The starting design is a helical minibinder of 84 residues, directed at the transcriptional regulator NsrR from Bacillota, possibly just one domain of it.

Target: MQLLIQSGDLGPKWFHVALRAIVLMAESKELLKSNVIAETLGEDATFIRKMLAKLAEQDYVQAHSGRYGGYCLNKTPAQITMQDIYKVLGNDNETPYWSVPSTGSERFISMVIAKAEKTFQSVLADYTIQDILENRSQ

Starting binder: GDDDDDDDDDDDFDAALRLEFRFFFAFLIFIALVDLLRKLAKNGGSPDDIKSVLEVLEQAIEHMSPSSRKFFKSFLKEVLKEIQ

Modelled complex:
Amino acid sequence: MQLLIQSGDLGPKWFHVALRAIVLMAESKELLKSNVIAETLGEDATFIRKMLAKLAEQDYVQAHSGRYGGYCLNKTPAQITMQDIYKVLGNDNETPYWSVPSTGSERFISMVIAKAEKTFQSVLADYTIQDILENRSQ
Amino acid sequence: GDDDDDDDDDDDFDAALRLEFRFFFAFLIFIALVDLLRKLAKNGGSPDDIKSVLEVLEQAIEHMSPSSRKFFKSFLKEVLKEIQ
């Protein structure tokens, strides 16, 4: 998992960071503060807080304010697919940053590209956070 | 409005997300179209179709991070050798 995010071109970094954060929260018996999550993952604390806010907005995590506050999962690990997390972070990606050239094959090429994205998400939909927890090295 | 660090950080984080998803989408397009290119070469696809796929593959590389472009340009060259 982490080896795939060492290059930003092999996967969205914050998707992989979000998965790791969710695993930390799933393993914790206590609320985790965002700065503790950030320190554990080696990430910027402000960006971790913004990522957690996106997850909370979609009800995957719960934020508790106050001196003893922090974050926890709002769903069980079995209720959270990897696709769910991918979609939360990709929700603001509104437009393609390029179009297929008008060369006579553009409709077919566009169909292949759409199939690739759908297939990738379909694979993610088959795995839950519980699957990650159960397949860790013992 | 209020002058708040959270507003600036939201813009920065959202920009980082967009860039990362752009890079990843470019990677997905590249992988999918390399597969298509191999199939066209194997099944006698037209030169125009092969050229169109190559043009999109080059666009995908240009949308990748600068550090990744060299690697994927080299990878594409190896694919082109393979299918000749």

The binder's first helix runs from the target's Phe47 and Lys50, past Trp14 and Phe120, to Ile113. Its second helix lies along the target loop carrying Trp98 and Thr103. All structures and outcomes here are computed predictions, not measurements. Each variant is compared with the baseline, the best design so far.

Q: What follows from changing alanine 16 to methionine and alanine 26 to methionine, both in the first helix?

A: The variant comes out behind in the prediction. Met16 reaches target Trp14 and Phe47, where alanine only grazed Phe47, and Met26 keeps target Trp98. Binder Leu33, however, loses target Val112. The extra bulk brings no net gain.

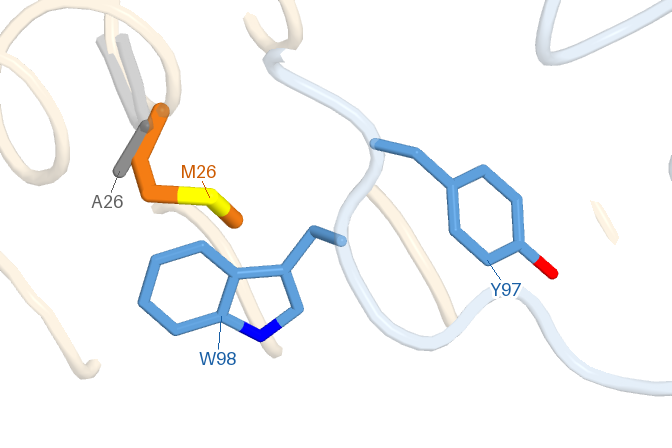
Alanine 26 to methionine near target Tyr97 and Trp98, with the old side chain gray, the new one orange and target residues blue. Throughout, dashed lines are the polar contacts of just the one model drawn; a bond that most other predictions lack is treated as absent in the text.

Q: What about glutamate 20 to glutamine with phenylalanine 21 to threonine, in the same helix?

A: The modelled interface improves, and this becomes the baseline. Gln20 keeps a hydrogen bond to target Trp14's backbone but loses that to Lys13. Thr21 gives up phenylalanine's contacts with target Pro12, Tyr86, Leu89 and Gly90, instead hydrogen-bonding to Trp14 and touching Asn93. The binder shifts, and its Leu17 backbone also bonds to Trp14. Polar pairing may suit this spot, though the replacements' shares cannot be separated.

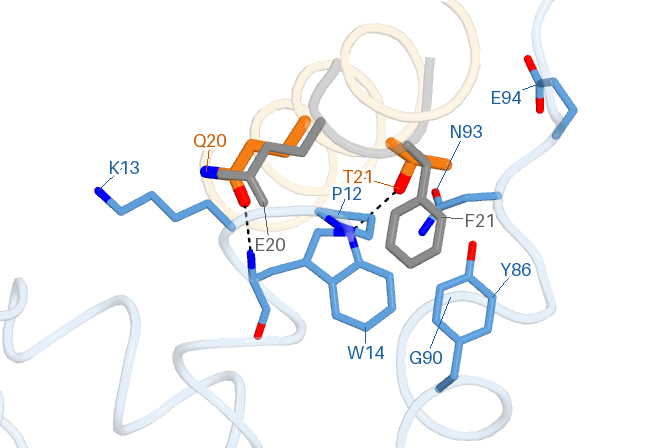
Glutamate 20 to glutamine and phenylalanine 21 to threonine, near target Pro12, Trp14 and Asn93.

Q: How does serine 52 to leucine fare in the second helix?

A: The predicted effect is strongly negative. Serine touched target Pro101 and hydrogen-bonded to Thr103; leucine instead rests against Thr103, Ser105 and Ile109. Binder Asp49 also loses its bond to target Ser105, suggesting that leucine crowds this loop.

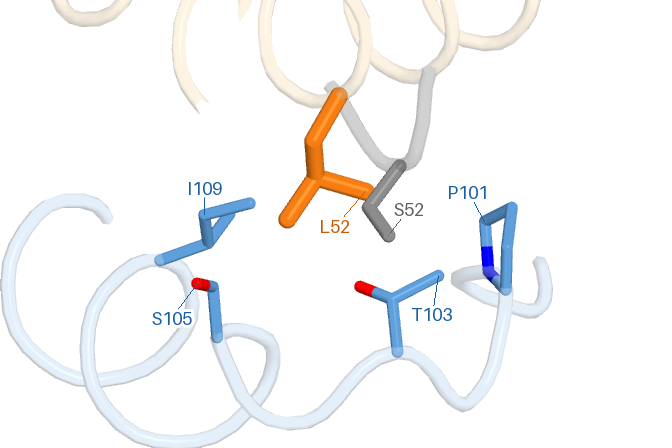
Serine 52 to leucine among target Pro101, Thr103, Ser105 and Ile109.

Q: Suppose we change isoleucine 29 to methionine and valine 56 to proline, one in each of these helices?

A: The modelled interface deteriorates sharply. Met29 trades target Glu117 for Val100, while Pro56 leaves target Trp98 and Val100 for Thr103 and Ile109, and the binder shifts. Proline lacks the backbone hydrogen that a helix needs, so it may contribute.

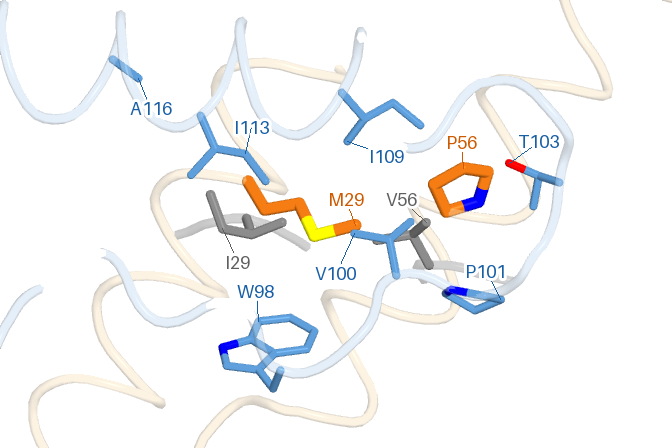
Isoleucine 29 to methionine and valine 56 to proline, near target Trp98, Val100 and Ile113.

Q: And isoleucine 29 to phenylalanine alone?

A: This variant is much less likely to bind, by the model. The ring still meets target Trp98 and Ile113 but not Glu117, and binder Phe25 loses target Phe120. The space probably cannot take a ring without disturbing its neighbours.

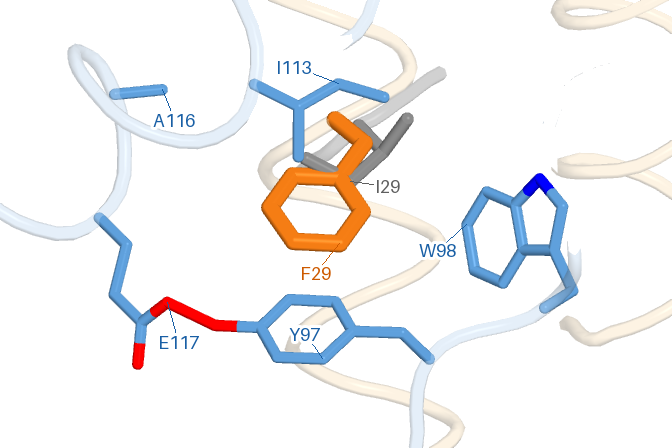
Isoleucine 29 to phenylalanine beside target Trp98 and Ile113.

Q: What do glutamine 20 to threonine and phenylalanine 24 to leucine do in the first helix?

A: They come out far behind in the prediction, with no reliable placement of the binder. Gln20 bonded to target Trp14's backbone, and Phe24 covered target Gly11, Pro12 and Phe120. The shorter side chains may fail to reach those partners.

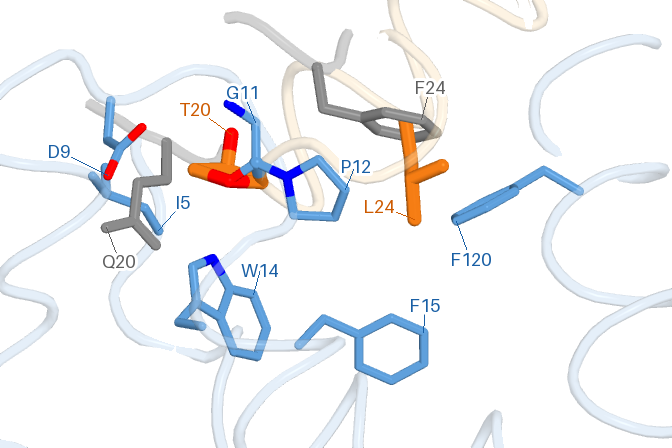
Glutamine 20 to threonine and phenylalanine 24 to leucine, near target Pro12, Trp14 and Phe120.

Q: Where does threonine 21 to tyrosine lead?

A: It is predicted to be highly deleterious, and the model cannot settle on a complex. Threonine fitted against target Trp14 and Asn93, and a large ring seems unlikely to preserve that close hydrogen-bonded arrangement.

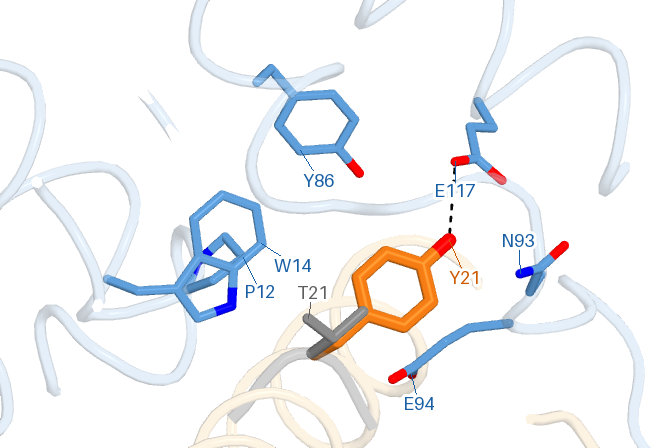
Threonine 21 to tyrosine near target Trp14, Tyr86 and Asn93.

Q: Now take aspartate 14 to tryptophan and leucine 33 to histidine, far apart on the first helix. What happens?

A: The predicted effect is severely negative, leaving the binder's position uncertain. Binder Asp14 only brushed target Lys54 and Asn93, while Leu33 lay against target Ile113. Added bulk at the rim or polarity at a hydrophobic contact could be responsible.

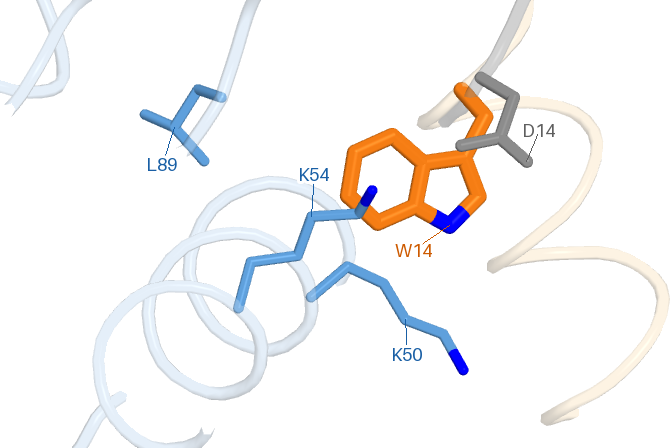
Aspartate 14 to tryptophan near target Lys50 and Lys54, with the variant laid onto the earlier design's pose.

Q: How is leucine 17 to phenylalanine received in that helix?

A: The variant falls far behind in the prediction and finds no dependable docking. Leucine nestled against target Trp14 and Phe47, its backbone bonded to Trp14. Both side chains are hydrophobic, so shape is the likelier problem.

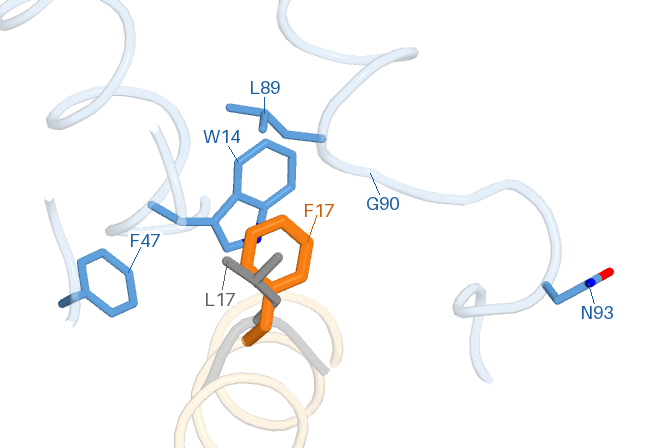
Leucine 17 to phenylalanine beside target Trp14 and Phe47.

Q: What comes of histidine 63 to lysine, late in the second helix?

A: The replacement is predicted to be beneficial and joins the baseline. Lysine keeps histidine's contacts with target Pro96 and Trp98 and adds a hydrogen bond to the backbone of Tyr97. Its flexible chain can plausibly lie along the rings while its amine reaches a carbonyl.

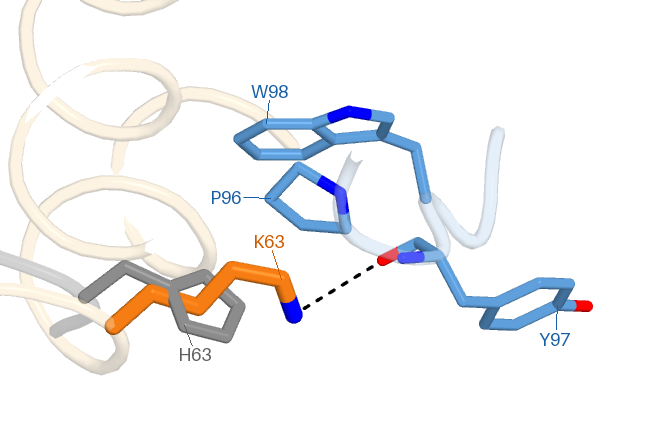
Histidine 63 to lysine at target Pro96, Tyr97 and Trp98.

Q: What if we combine aspartate 8 to leucine, isoleucine 29 to alanine and serine 52 to alanine?

A: The combination comes out ahead in the prediction, and all three are carried forward. Position 8, early in the first helix, makes no lasting contact either way. Ala29 still touches target Trp98 and Ile113. Ala52 keeps target Pro101 but loses the bond to Thr103, which binder Asp48 now touches and Asp49 hydrogen-bonds. Small side chains may let the helices settle closer, although no replacement is isolated.

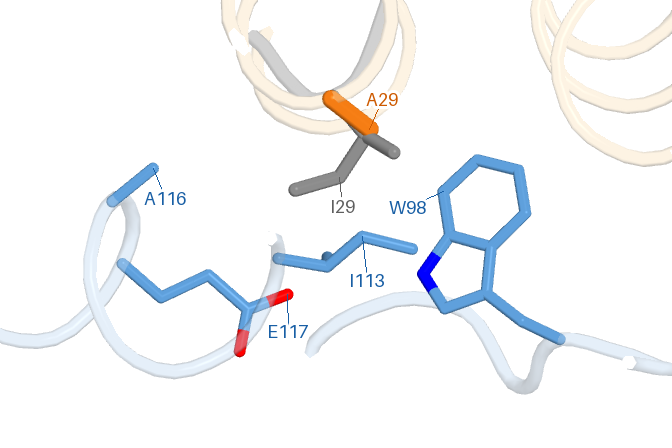
Isoleucine 29 to alanine beside target Trp98 and Ile113.

Q: What is the effect of threonine 21 to phenylalanine with phenylalanine 27 to isoleucine, in the first helix?

A: The modelled interface deteriorates greatly. Phe21 regains its original contacts around target Tyr86, and Ile27 reaches target Asp9, where phenylalanine had no stable partner. Yet the hydrogen bonds from binder positions 17 and 21 to target Trp14 disappear. As with tyrosine, a ring at 21 appears to conflict with them.

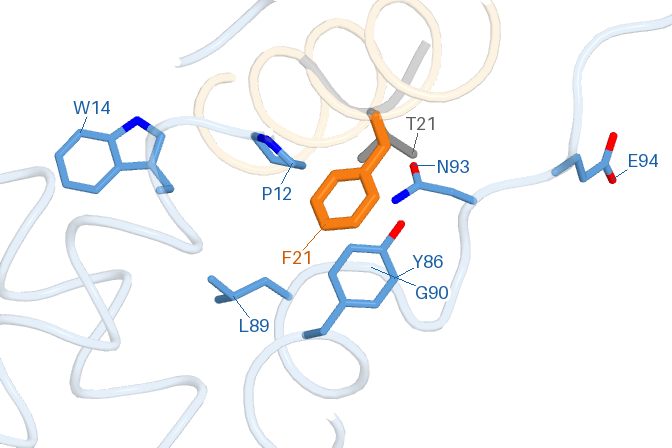
Threonine 21 to phenylalanine among target Pro12, Trp14, Tyr86 and Leu89.

Q: What about phenylalanine 13 to tyrosine and phenylalanine 24 to histidine, also in the first helix?

A: By the model, binding becomes far less likely, and no trustworthy arrangement emerges. Phe13 sat among target Phe47, Lys50, Met51 and Lys54, and Phe24 spanned target Leu10 through Pro12 and Phe120. Both replacements put polar atoms on largely nonpolar surfaces, and either could be costly.

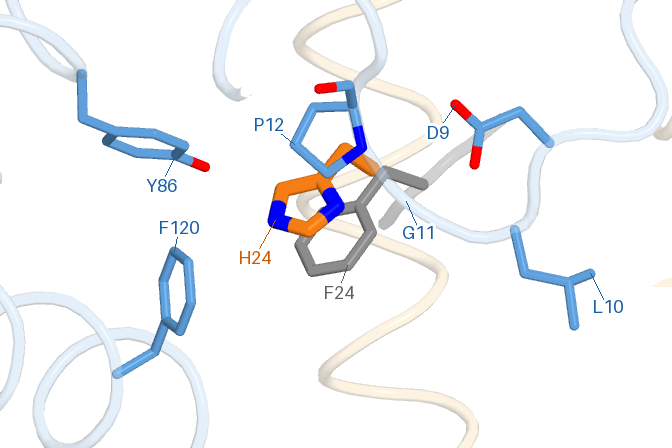
Phenylalanine 24 to histidine near target Leu10, Pro12 and Phe120.

Q: And phenylalanine 13 to lysine by itself?

A: It is predicted to be strongly deleterious. Lysine leaves the patch around target Phe47 and Met51, forming a salt bridge with target Asp44 and a hydrogen bond to Thr46. Binder Leu17 also loses its backbone bond to target Trp14. The new polar pairs apparently cannot replace the ring's hydrophobic contact.

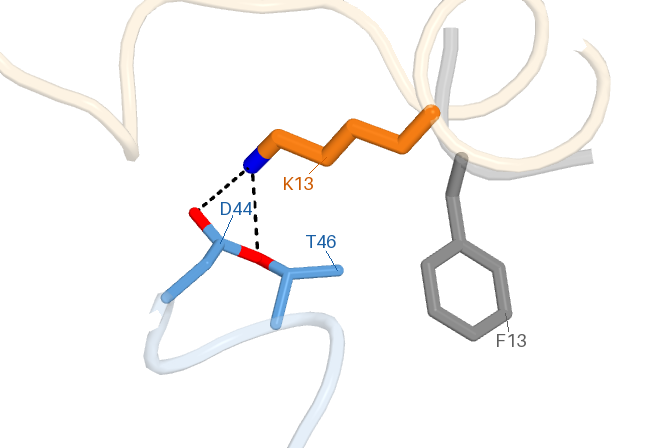
Phenylalanine 13 to lysine near target Asp44 and Thr46, with the old binder laid onto the new pose.

Q: How do leucine 17 to isoleucine, alanine 29 to aspartate and alanine 52 to isoleucine work together?

A: The predicted effect is heavily negative. Ile17 keeps target Trp14 and Phe47 but loses the backbone bond. Asp29 hydrogen-bonds to target Trp98, yet brings its negative charge close to Glu117. Ile52 moves from target Pro101 to Ile109, and binder Asp48 and Asp49 lose Thr103. Each is a plausible cost.

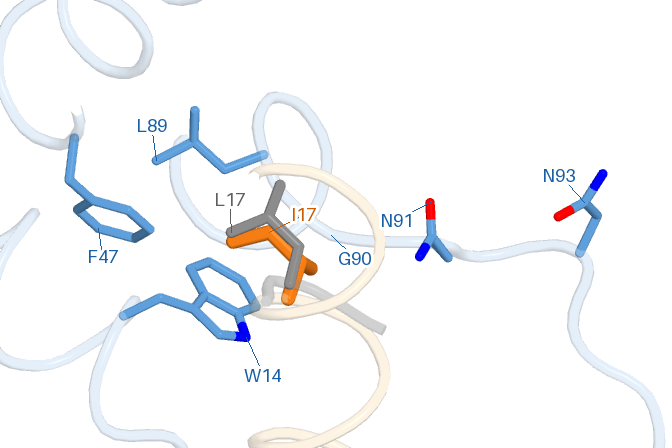
Leucine 17 to isoleucine beside target Trp14 and Phe47.

Q: What results from phenylalanine 25 to tyrosine and alanine 26 to serine, midway along the first helix?

A: The pair is predicted to be about neutral, so the baseline stays. Tyr25 keeps the ring's contacts with target Tyr86, Thr95, Pro96, Glu117 and Phe120, adding hydrogen bonds to Tyr86 and Gln121. Ser26, like alanine, only skims target Pro96 and Trp98. The new bonds may merely repay the cost of taking a hydroxyl out of water.

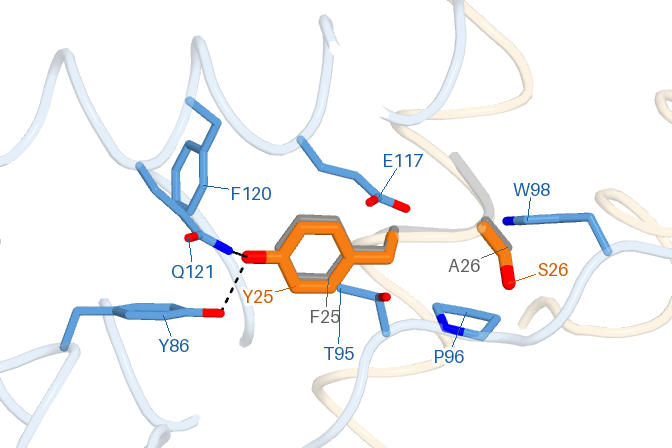
Phenylalanine 25 to tyrosine and alanine 26 to serine, near target Tyr86, Trp98 and Gln121.

The best design carries Leu8, Gln20, Thr21, Ala29, Ala52 and Lys63. It comes out far ahead of the start in the prediction, with a confidently modelled interface, although Lys63's hydrogen bond does not persist in it.

Final binder: GDDDDDDLDDDDFDAALRLQTRFFFAFLAFIALVDLLRKLAKNGGSPDDIKAVLEVLEQAIEKMSPSSRKFFKSFLKEVLKEIQ

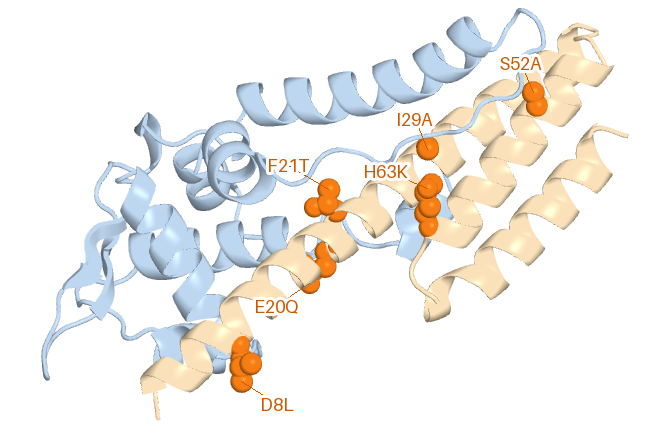
The final complex, target pale blue and binder pale orange, with side chains that differ from the start as orange spheres.

For this target, the predictions favor a first helix with hydrophobic anchors: Phe13 against target Phe47 and Met51, Leu17 against Trp14, Phe24 against Pro12 and Phe120, and an aromatic ring at 25 near Tyr86. Between these anchors, they favor Gln20 and a small, polar Thr21 hydrogen-bonding to target Trp14. Along the target's Trp98 loop, they favor small side chains at binder positions 29 and 52, Asp49 bonded to target Thr103 and Ser105, and lysine at 63. They disfavor rings at 17, 21 and 29, bulk at 52 and lysine at 13. Less certainly, since these came with other replacements, they also disfavor proline at 56, polar rings at 13 and 24, and a negative charge beside target Glu117.